Student: The target is a PKD domain-containing protein from Nocardioidaceae, possibly a single domain of it, with this sequence: MTAPLVGEAFQHVPVPHLASLTQPTGKTLVNFATIFYVQAASFDTALTLLGQQVTLHVRPVSYAWDHGDGVVTTTTGPGAPYPRKDVVYRYQKATTTVRHHVSVTWAATFQVNGGPAADVPGTVTTTGPDTALRVVEATPVLVGDQ

The starting design is a 68-residue minibinder: MNEEDGLRPVRFELKDGRILTLFLRKDNSLVFVKVDGKVIFELDSPVYLDTEEEAKEMKDMMEEKLNQ

Backbone model:
Amino acid sequence: MTAPLVGEAFQHVPVPHLASLTQPTGKTLVNFATIFYVQAASFDTALTLLGQQVTLHVRPVSYAWDHGDGVVTTTTGPGAPYPRKDVVYRYQKATTTVRHHVSVTWAATFQVNGGPAADVPGTVTTTGPDTALRVVEATPVLVGDQ
Amino acid sequence: MNEEDGLRPVRFELKDGRILTLFLRKDNSLVFVKVDGKVIFELDSPVYLDTEEEAKEMKDMMEEKLNQ
Repeated sequence: MTAPLVGEAFQHVPVPHLASLTQPTGKTLVNFATIFYVQAASFDTALTLLGQQVTLHVRPVSYAWDHGDGVVTTTTGPGAPYPRKDVVYRYQKATTTVRHHVSVTWAATFQVNGGPAADVPGTVTTTGPDTALRVVEATPVLVGDQ
Repeated sequence: MNEEDGLRPVRFELKDGRILTLFLRKDNSLVFVKVDGKVIFELDSPVYLDTEEEAKEMKDMMEEKLNQ
């Protein structure tokens, strides 16, 4: 069993296509930080290659955030919801709807029949679904007391 | 009902001398903005102002809109 063979097999393993999540959801304010995060977790999967059991230990290693306005930012962490602000982005153009998504890049290690772990050469990148987000300006309210 | 109960005020003097006050919850989400005692701004979605710089940025945006 060779690492290049496992690397080729890794390219065809089903890997999750994860949703880009925001706070706030659905609507955000122009020029203020919108929080972005994705629920990404390591997982194991098994293959049979050349009559041998191969276990892959798959982990997320990088995140490309397409904010839907032509800007892509890259992080090594998945972001987090409030009160953390690990991944934030400020939209500069209001009165629009953007469609944002995240592409997650995955790496792996492998074990043959439960033997020693080795690195899988190459990575897999999966792109999650687009999510709509309205970008608005602050809306004035009636001035004064009732 | 006093809508200010339990809120933390953050005050700024505007360039024209008016006082703008941001009213924040404990989680730093903005509830409303007052100028000269009157509510001038409502937000549909939560905005979190965790730092003095973020609060100043909100003040600057409101001041620009007031001067339009």

Where do the two meet?

Tutor: Every structure and binding outcome here is a prediction from modelling, not a measurement. The binder's loop from Asp44 to Asp50 lies across the target's Pro24, Leu29, Phe32 and Tyr82, and its helix also rests on Phe32. Around these nonpolar and aromatic groups, the target's Lys27, Lys85, Arg90 and Glu137 form salt bridges with the binder.

Student: How would you characterise the effect of changing the binder's Glu42 to Arg?

Tutor: Neutral: predicted binding is unaltered. Position 42 is on the fourth strand, and neither side chain keeps a contact with the target, which probably explains why reversing the charge matters so little. The starting sequence remains our working design.

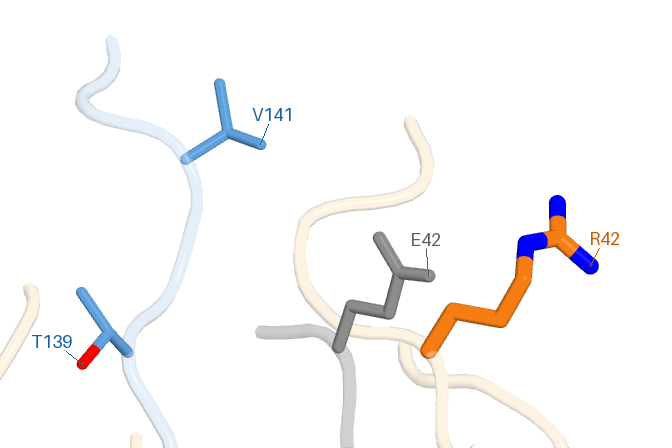
Glu42 to Arg is shown near the target's Thr139 and Val141, with the old side chain gray, the new one orange and target residues blue. Here and below, any dashes link polar atoms that lie close in one sampled model; the discussion ignores those that don't recur across predictions.

Student: Would the binder bind better or worse after changing Ser45 to Glu?

Tutor: Neither, it is expected to be similar. In the binder's loop, serine rests against the target's Pro24, while glutamate only grazes Pro24, Thr25 and Lys27. An acid near a lysine might seem promising, but no salt bridge appears. Ser45 stays.

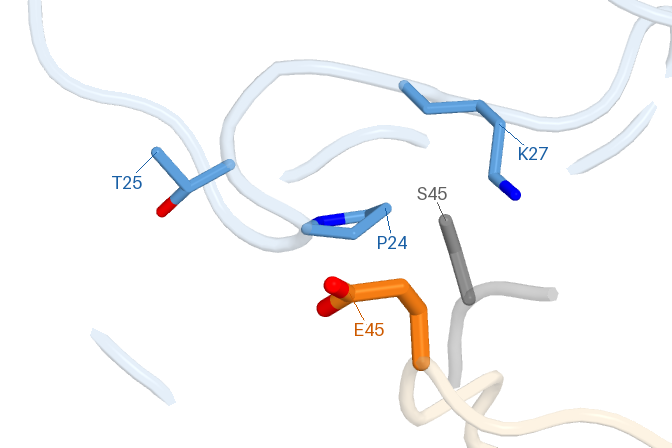
Ser45 to Glu is shown with the target's Pro24, Thr25 and Lys27.

Student: Does Met58 to Phe do anything to binding at all?

Tutor: Yes, it strengthens predicted binding. From the helix, methionine lies against the target's Phe32. Phenylalanine keeps that contact and also reaches Leu29, so a broad, rigid ring seems to cover this hydrophobic patch better than a flexible chain. The binder's Lys65 also settles against the target's Glu137. Phe58 joins the working design.

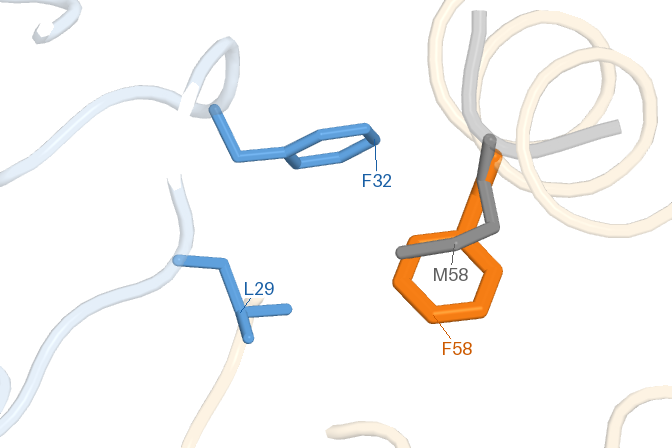
Met58 to Phe is shown with the target's Leu29 and Phe32.

Student: What is the effect of Glu57 to Asp, next door?

Tutor: Unfavourable: modelled binding suffers. Glutamate leans on the target's Phe32 and forms a salt bridge with Arg90, whereas aspartate only brushes them. The charge is the same, but the side chain is one methylene shorter, so the likely problem is reach. We keep Glu57.

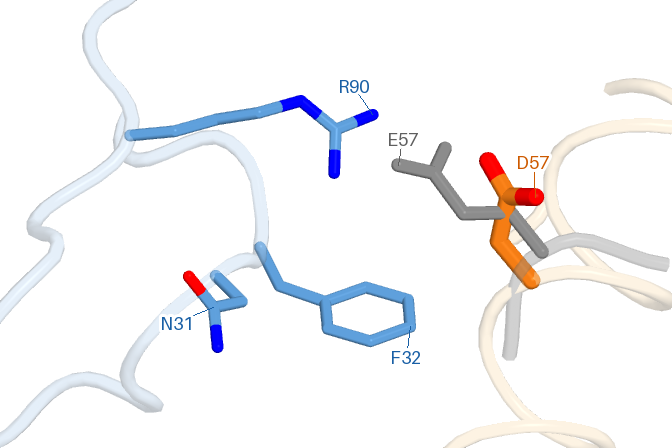
Glu57 to Asp is shown with the target's Asn31, Phe32 and Arg90.

Student: Is binding better or worse with Ile40 to Val?

Tutor: Neither, the prediction is much the same. This fourth-strand residue makes a backbone-to-backbone hydrogen bond with the target's Val141. Valine, also beta-branched and well suited to strands, preserves the bond and adds contact with the target's Pro140, without a clear benefit. Ile40 stays.

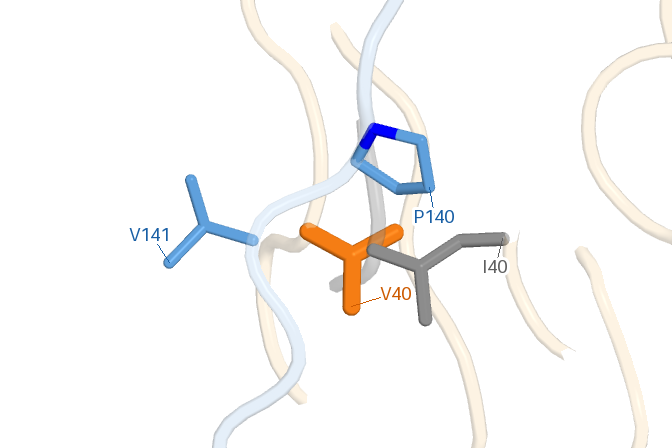
Ile40 to Val is shown with the target's Pro140 and Val141.

Student: Does Tyr48 to Phe make any difference?

Tutor: Not really, it's predicted to be neutral. This loop tyrosine sits against the target's Tyr82 and has a hydrogen bond, involving backbone, with Lys85. Phenylalanine keeps the Tyr82 contact and loses the bond, which suggests that the ring contributes more than the bond does. The working design keeps Tyr48.

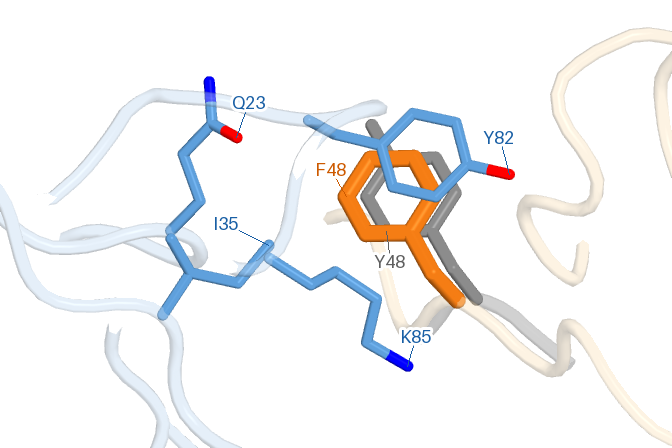
Tyr48 to Phe is shown with the target's Gln23, Ile35, Tyr82 and Lys85.

Student: How would you describe the effect of Lys65 to Tyr?

Tutor: Very unfavourable: predicted binding suffers badly. Near the end of the helix, lysine lies along the target's Glu137 and pairs with its charge. With tyrosine, the binder cannot be placed reliably on the target, so there are no new contacts to interpret. Losing the salt bridge is a plausible cause, though the ring's bulk could also matter. Lys65 stays.

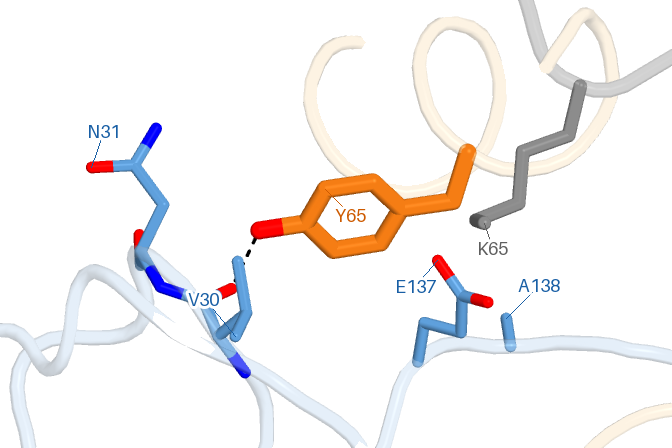
Lys65 to Tyr is shown with the target's Val30, Asn31, Glu137 and Ala138.

Student: Would it bind better or worse after Val39 to Ala?

Tutor: Worse, going by the prediction. Val39, on the fourth strand, has no lasting contact with the target, yet the alanine variant's binding arrangement is uncertain. The contacts don't explain this. Valine favours strands more than alanine does and may support the binder's own fold, but that is conjecture. We keep Val39.

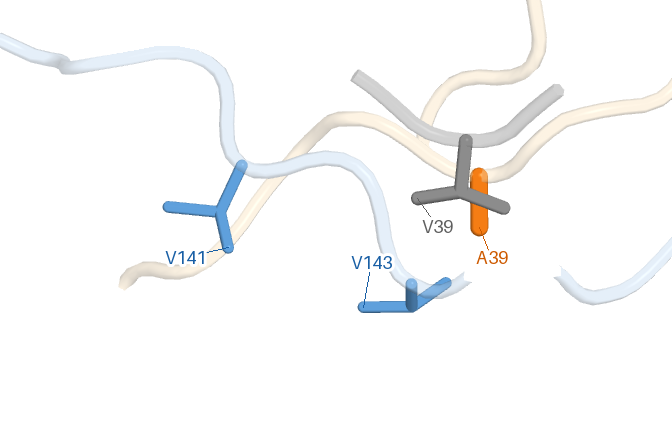
Val39 to Ala is shown near the target's Val141 and Val143.

Student: Does Tyr48 to Trp do anything to binding?

Tutor: Yes, it greatly strengthens computed binding. Tryptophan gives up the hydrogen bond with the target's Lys85, but holds on to Tyr82 and extends to Gln23 and Ile35. Elsewhere, the binder's Phe41 and Pro46 gain contact with the target's Pro140 and Pro24, respectively. The larger ring system probably fills space that neither tyrosine nor phenylalanine spans. Trp48 is carried forward with Phe58.

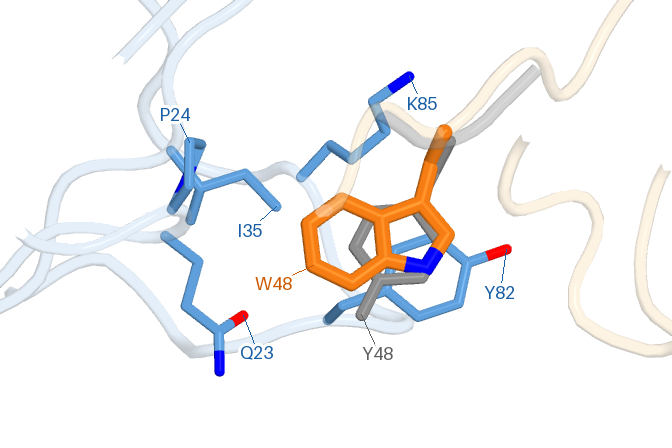
Tyr48 to Trp is shown with the target's Gln23, Pro24, Ile35, Tyr82 and Lys85.

Student: What effect does Phe58 to Tyr have?

Tutor: A strongly unfavourable one: expected binding falls sharply. Phenylalanine nestles against the target's Leu29 and Phe32, while the tyrosine variant has no dependable bound structure. The only addition is a hydroxyl, which may crowd the patch or be costly to bury without a partner. That would fit nonpolar methionine being tolerated here. Phe58 stays.

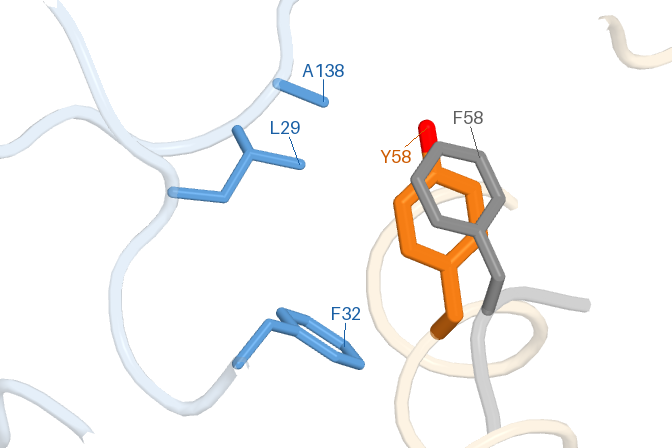
Phe58 to Tyr is shown with the target's Leu29, Phe32 and Ala138.

Student: Better or worse after Lys38 to Ala?

Tutor: Worse, apparently, in the model. This fourth-strand lysine only skims the target's Asp145, and alanine keeps no contact. The binder's Phe41 also loses contact with the target's Pro140, as does its Lys65 with Ala138. The lysine may offer a loose electrostatic attraction that helps seat this side of the binder. It is retained.

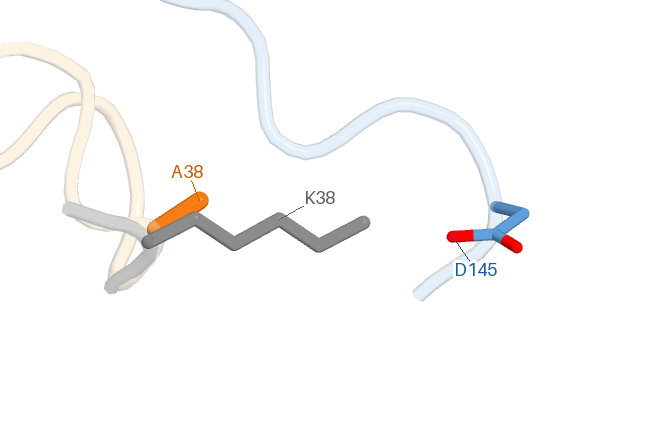
Lys38 to Ala is shown with the target's Asp145.

Student: Does Asp50 to Val affect binding at all?

Tutor: Yes, it severely weakens predicted binding. This loop aspartate rests against the target's Tyr82, hydrogen-bonds to it and makes a salt bridge with Lys85. Valine's side chain can supply neither polar interaction, which may be why no trustworthy placement emerges, although its branched shape could also suit the loop poorly. Asp50 stays.

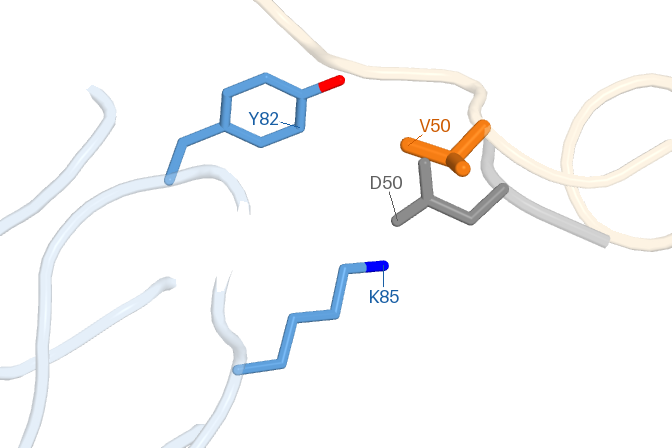
Asp50 to Val is shown with the target's Tyr82 and Lys85.

Student: And how would you characterise Asp50 to Ala?

Tutor: Also very unfavourable: modelled binding suffers heavily. Aspartate's links to the target's Tyr82 and Lys85 again give way to an uncertain complex. Alanine is small and unbranched, so branching alone cannot explain both variants. The missing carboxylate is the likelier common cause, and we keep Asp50.

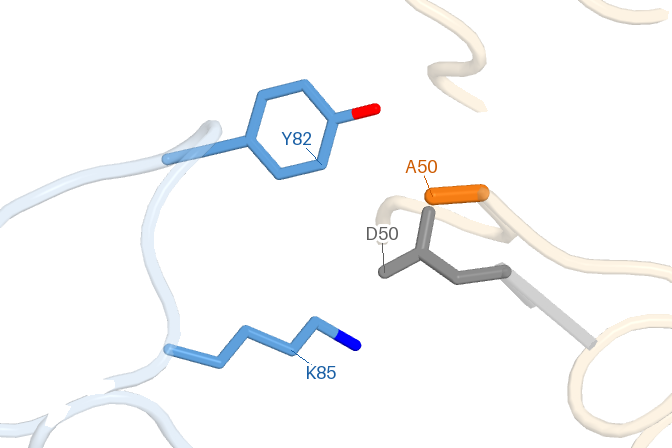
Asp50 to Ala is shown with the target's Tyr82 and Lys85.

Student: Would the binder do better or worse with Ser45 to Phe?

Tutor: Much better, according to the prediction. In the working design, serine makes only glancing contact with the target's Pro24 and Lys27. Phenylalanine fits against both, and against Thr28, Leu29 and Val136. There seems to be a largely nonpolar surface here that serine is too small to cover and charged glutamate is ill suited to use. Phe45 enters the working design.

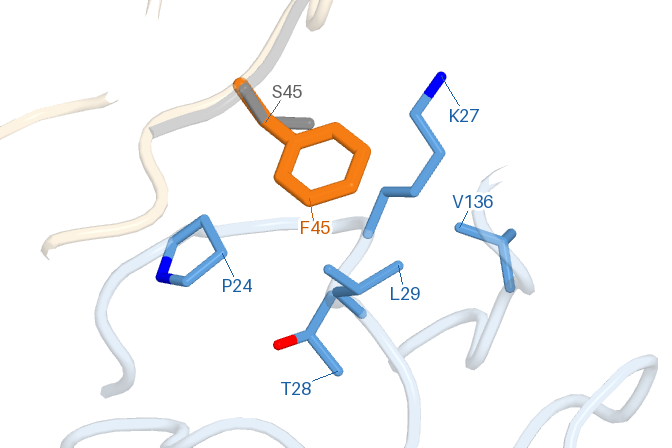
Ser45 to Phe is shown with the target's Pro24, Lys27, Thr28, Leu29 and Val136.

Student: Does Trp48 to Arg change anything?

Tutor: Yes, it greatly weakens expected binding. Arginine still lies against the target's Tyr82 but loses tryptophan's contacts with Gln23 and Ile35. Length seems a poor substitute for a broad aromatic face, and a positive charge may be unwelcome near the target's Lys85. Trp48 stays.

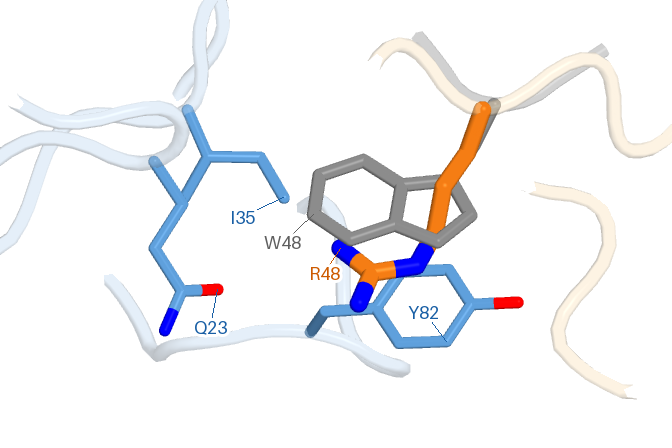
Trp48 to Arg is shown with the target's Gln23, Ile35 and Tyr82.

Student: What is the effect of Asn28 to Tyr?

Tutor: Neutral: computed binding is about the same. In this binder loop, either residue only brushes the target's Tyr82, so the added ring finds little to rest on. The binder's Asp50 loses its close packing with Tyr82, at no evident overall cost. We keep Asn28.

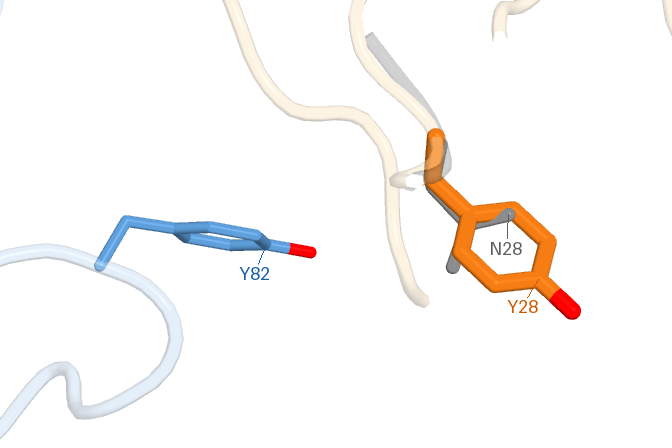
Asn28 to Tyr is shown with the target's Tyr82.

Student: Would binding be better or worse after Arg25 to Lys?

Tutor: Neither, it is predicted to be similar. The change preserves the positive charge at a binder loop position where neither residue holds a contact with the target. Arg25 stays.

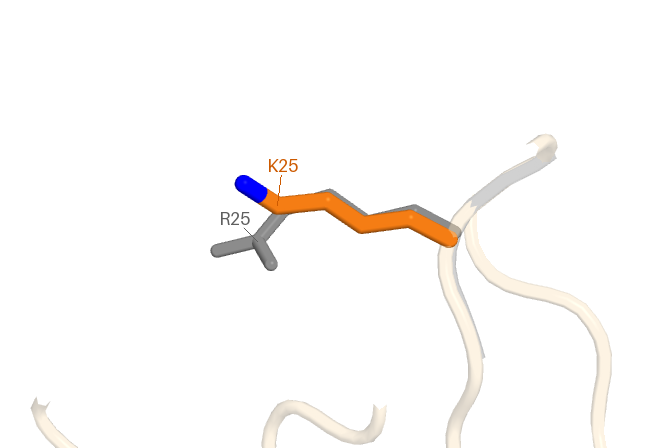
Arg25 to Lys is shown with no target residue near enough to draw.

Student: Which design comes out best overall?

Tutor: The one combining Met58 to Phe, Tyr48 to Trp and Ser45 to Phe. It is predicted to bind far better than the starting design, and its interface is modelled with confidence. Its sequence is: MNEEDGLRPVRFELKDGRILTLFLRKDNSLVFVKVDGKVIFELDFPVWLDTEEEAKEFKDMMEEKLNQ

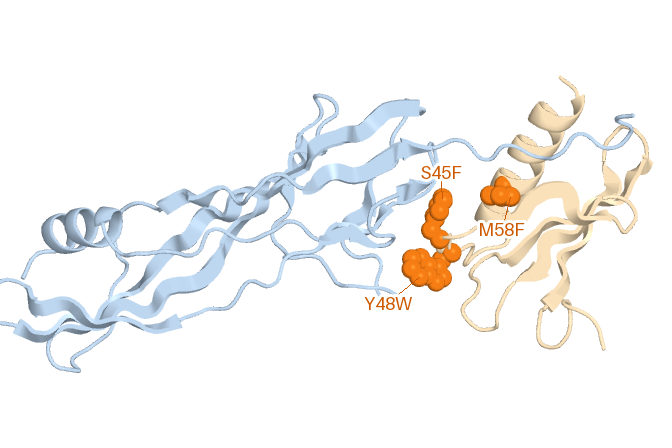
The whole final complex is shown with the target pale blue, the binder pale orange and the side chains that differ from the start as orange spheres.

Student: So what does this target want from a binder?

Tutor: The predictions favour aromatic side chains where there is target surface to cover: Phe45 against the target's Pro24, Leu29 and Val136, Trp48 across Gln23, Ile35 and Tyr82, and Phe58 on Leu29 and Phe32. Around these, they favour matched charges with enough reach, pairing the binder's Asp50, Glu57 and Lys65 with the target's Lys85, Arg90 and Glu137, respectively. On the binder's fourth strand, isoleucine or valine at 40 keeps the backbone bond to the target's Val141, and Lys38 and Val39 seem worth retaining despite little direct contact.

They argue against removing the acid at binder position 50, shortening it at 57, placing tyrosine at 58 or 65, putting arginine at 48, or trimming 38 or 39 to alanine. The changes at 25, 28 and 42, where side chains hardly meet the target, bring no predicted gain.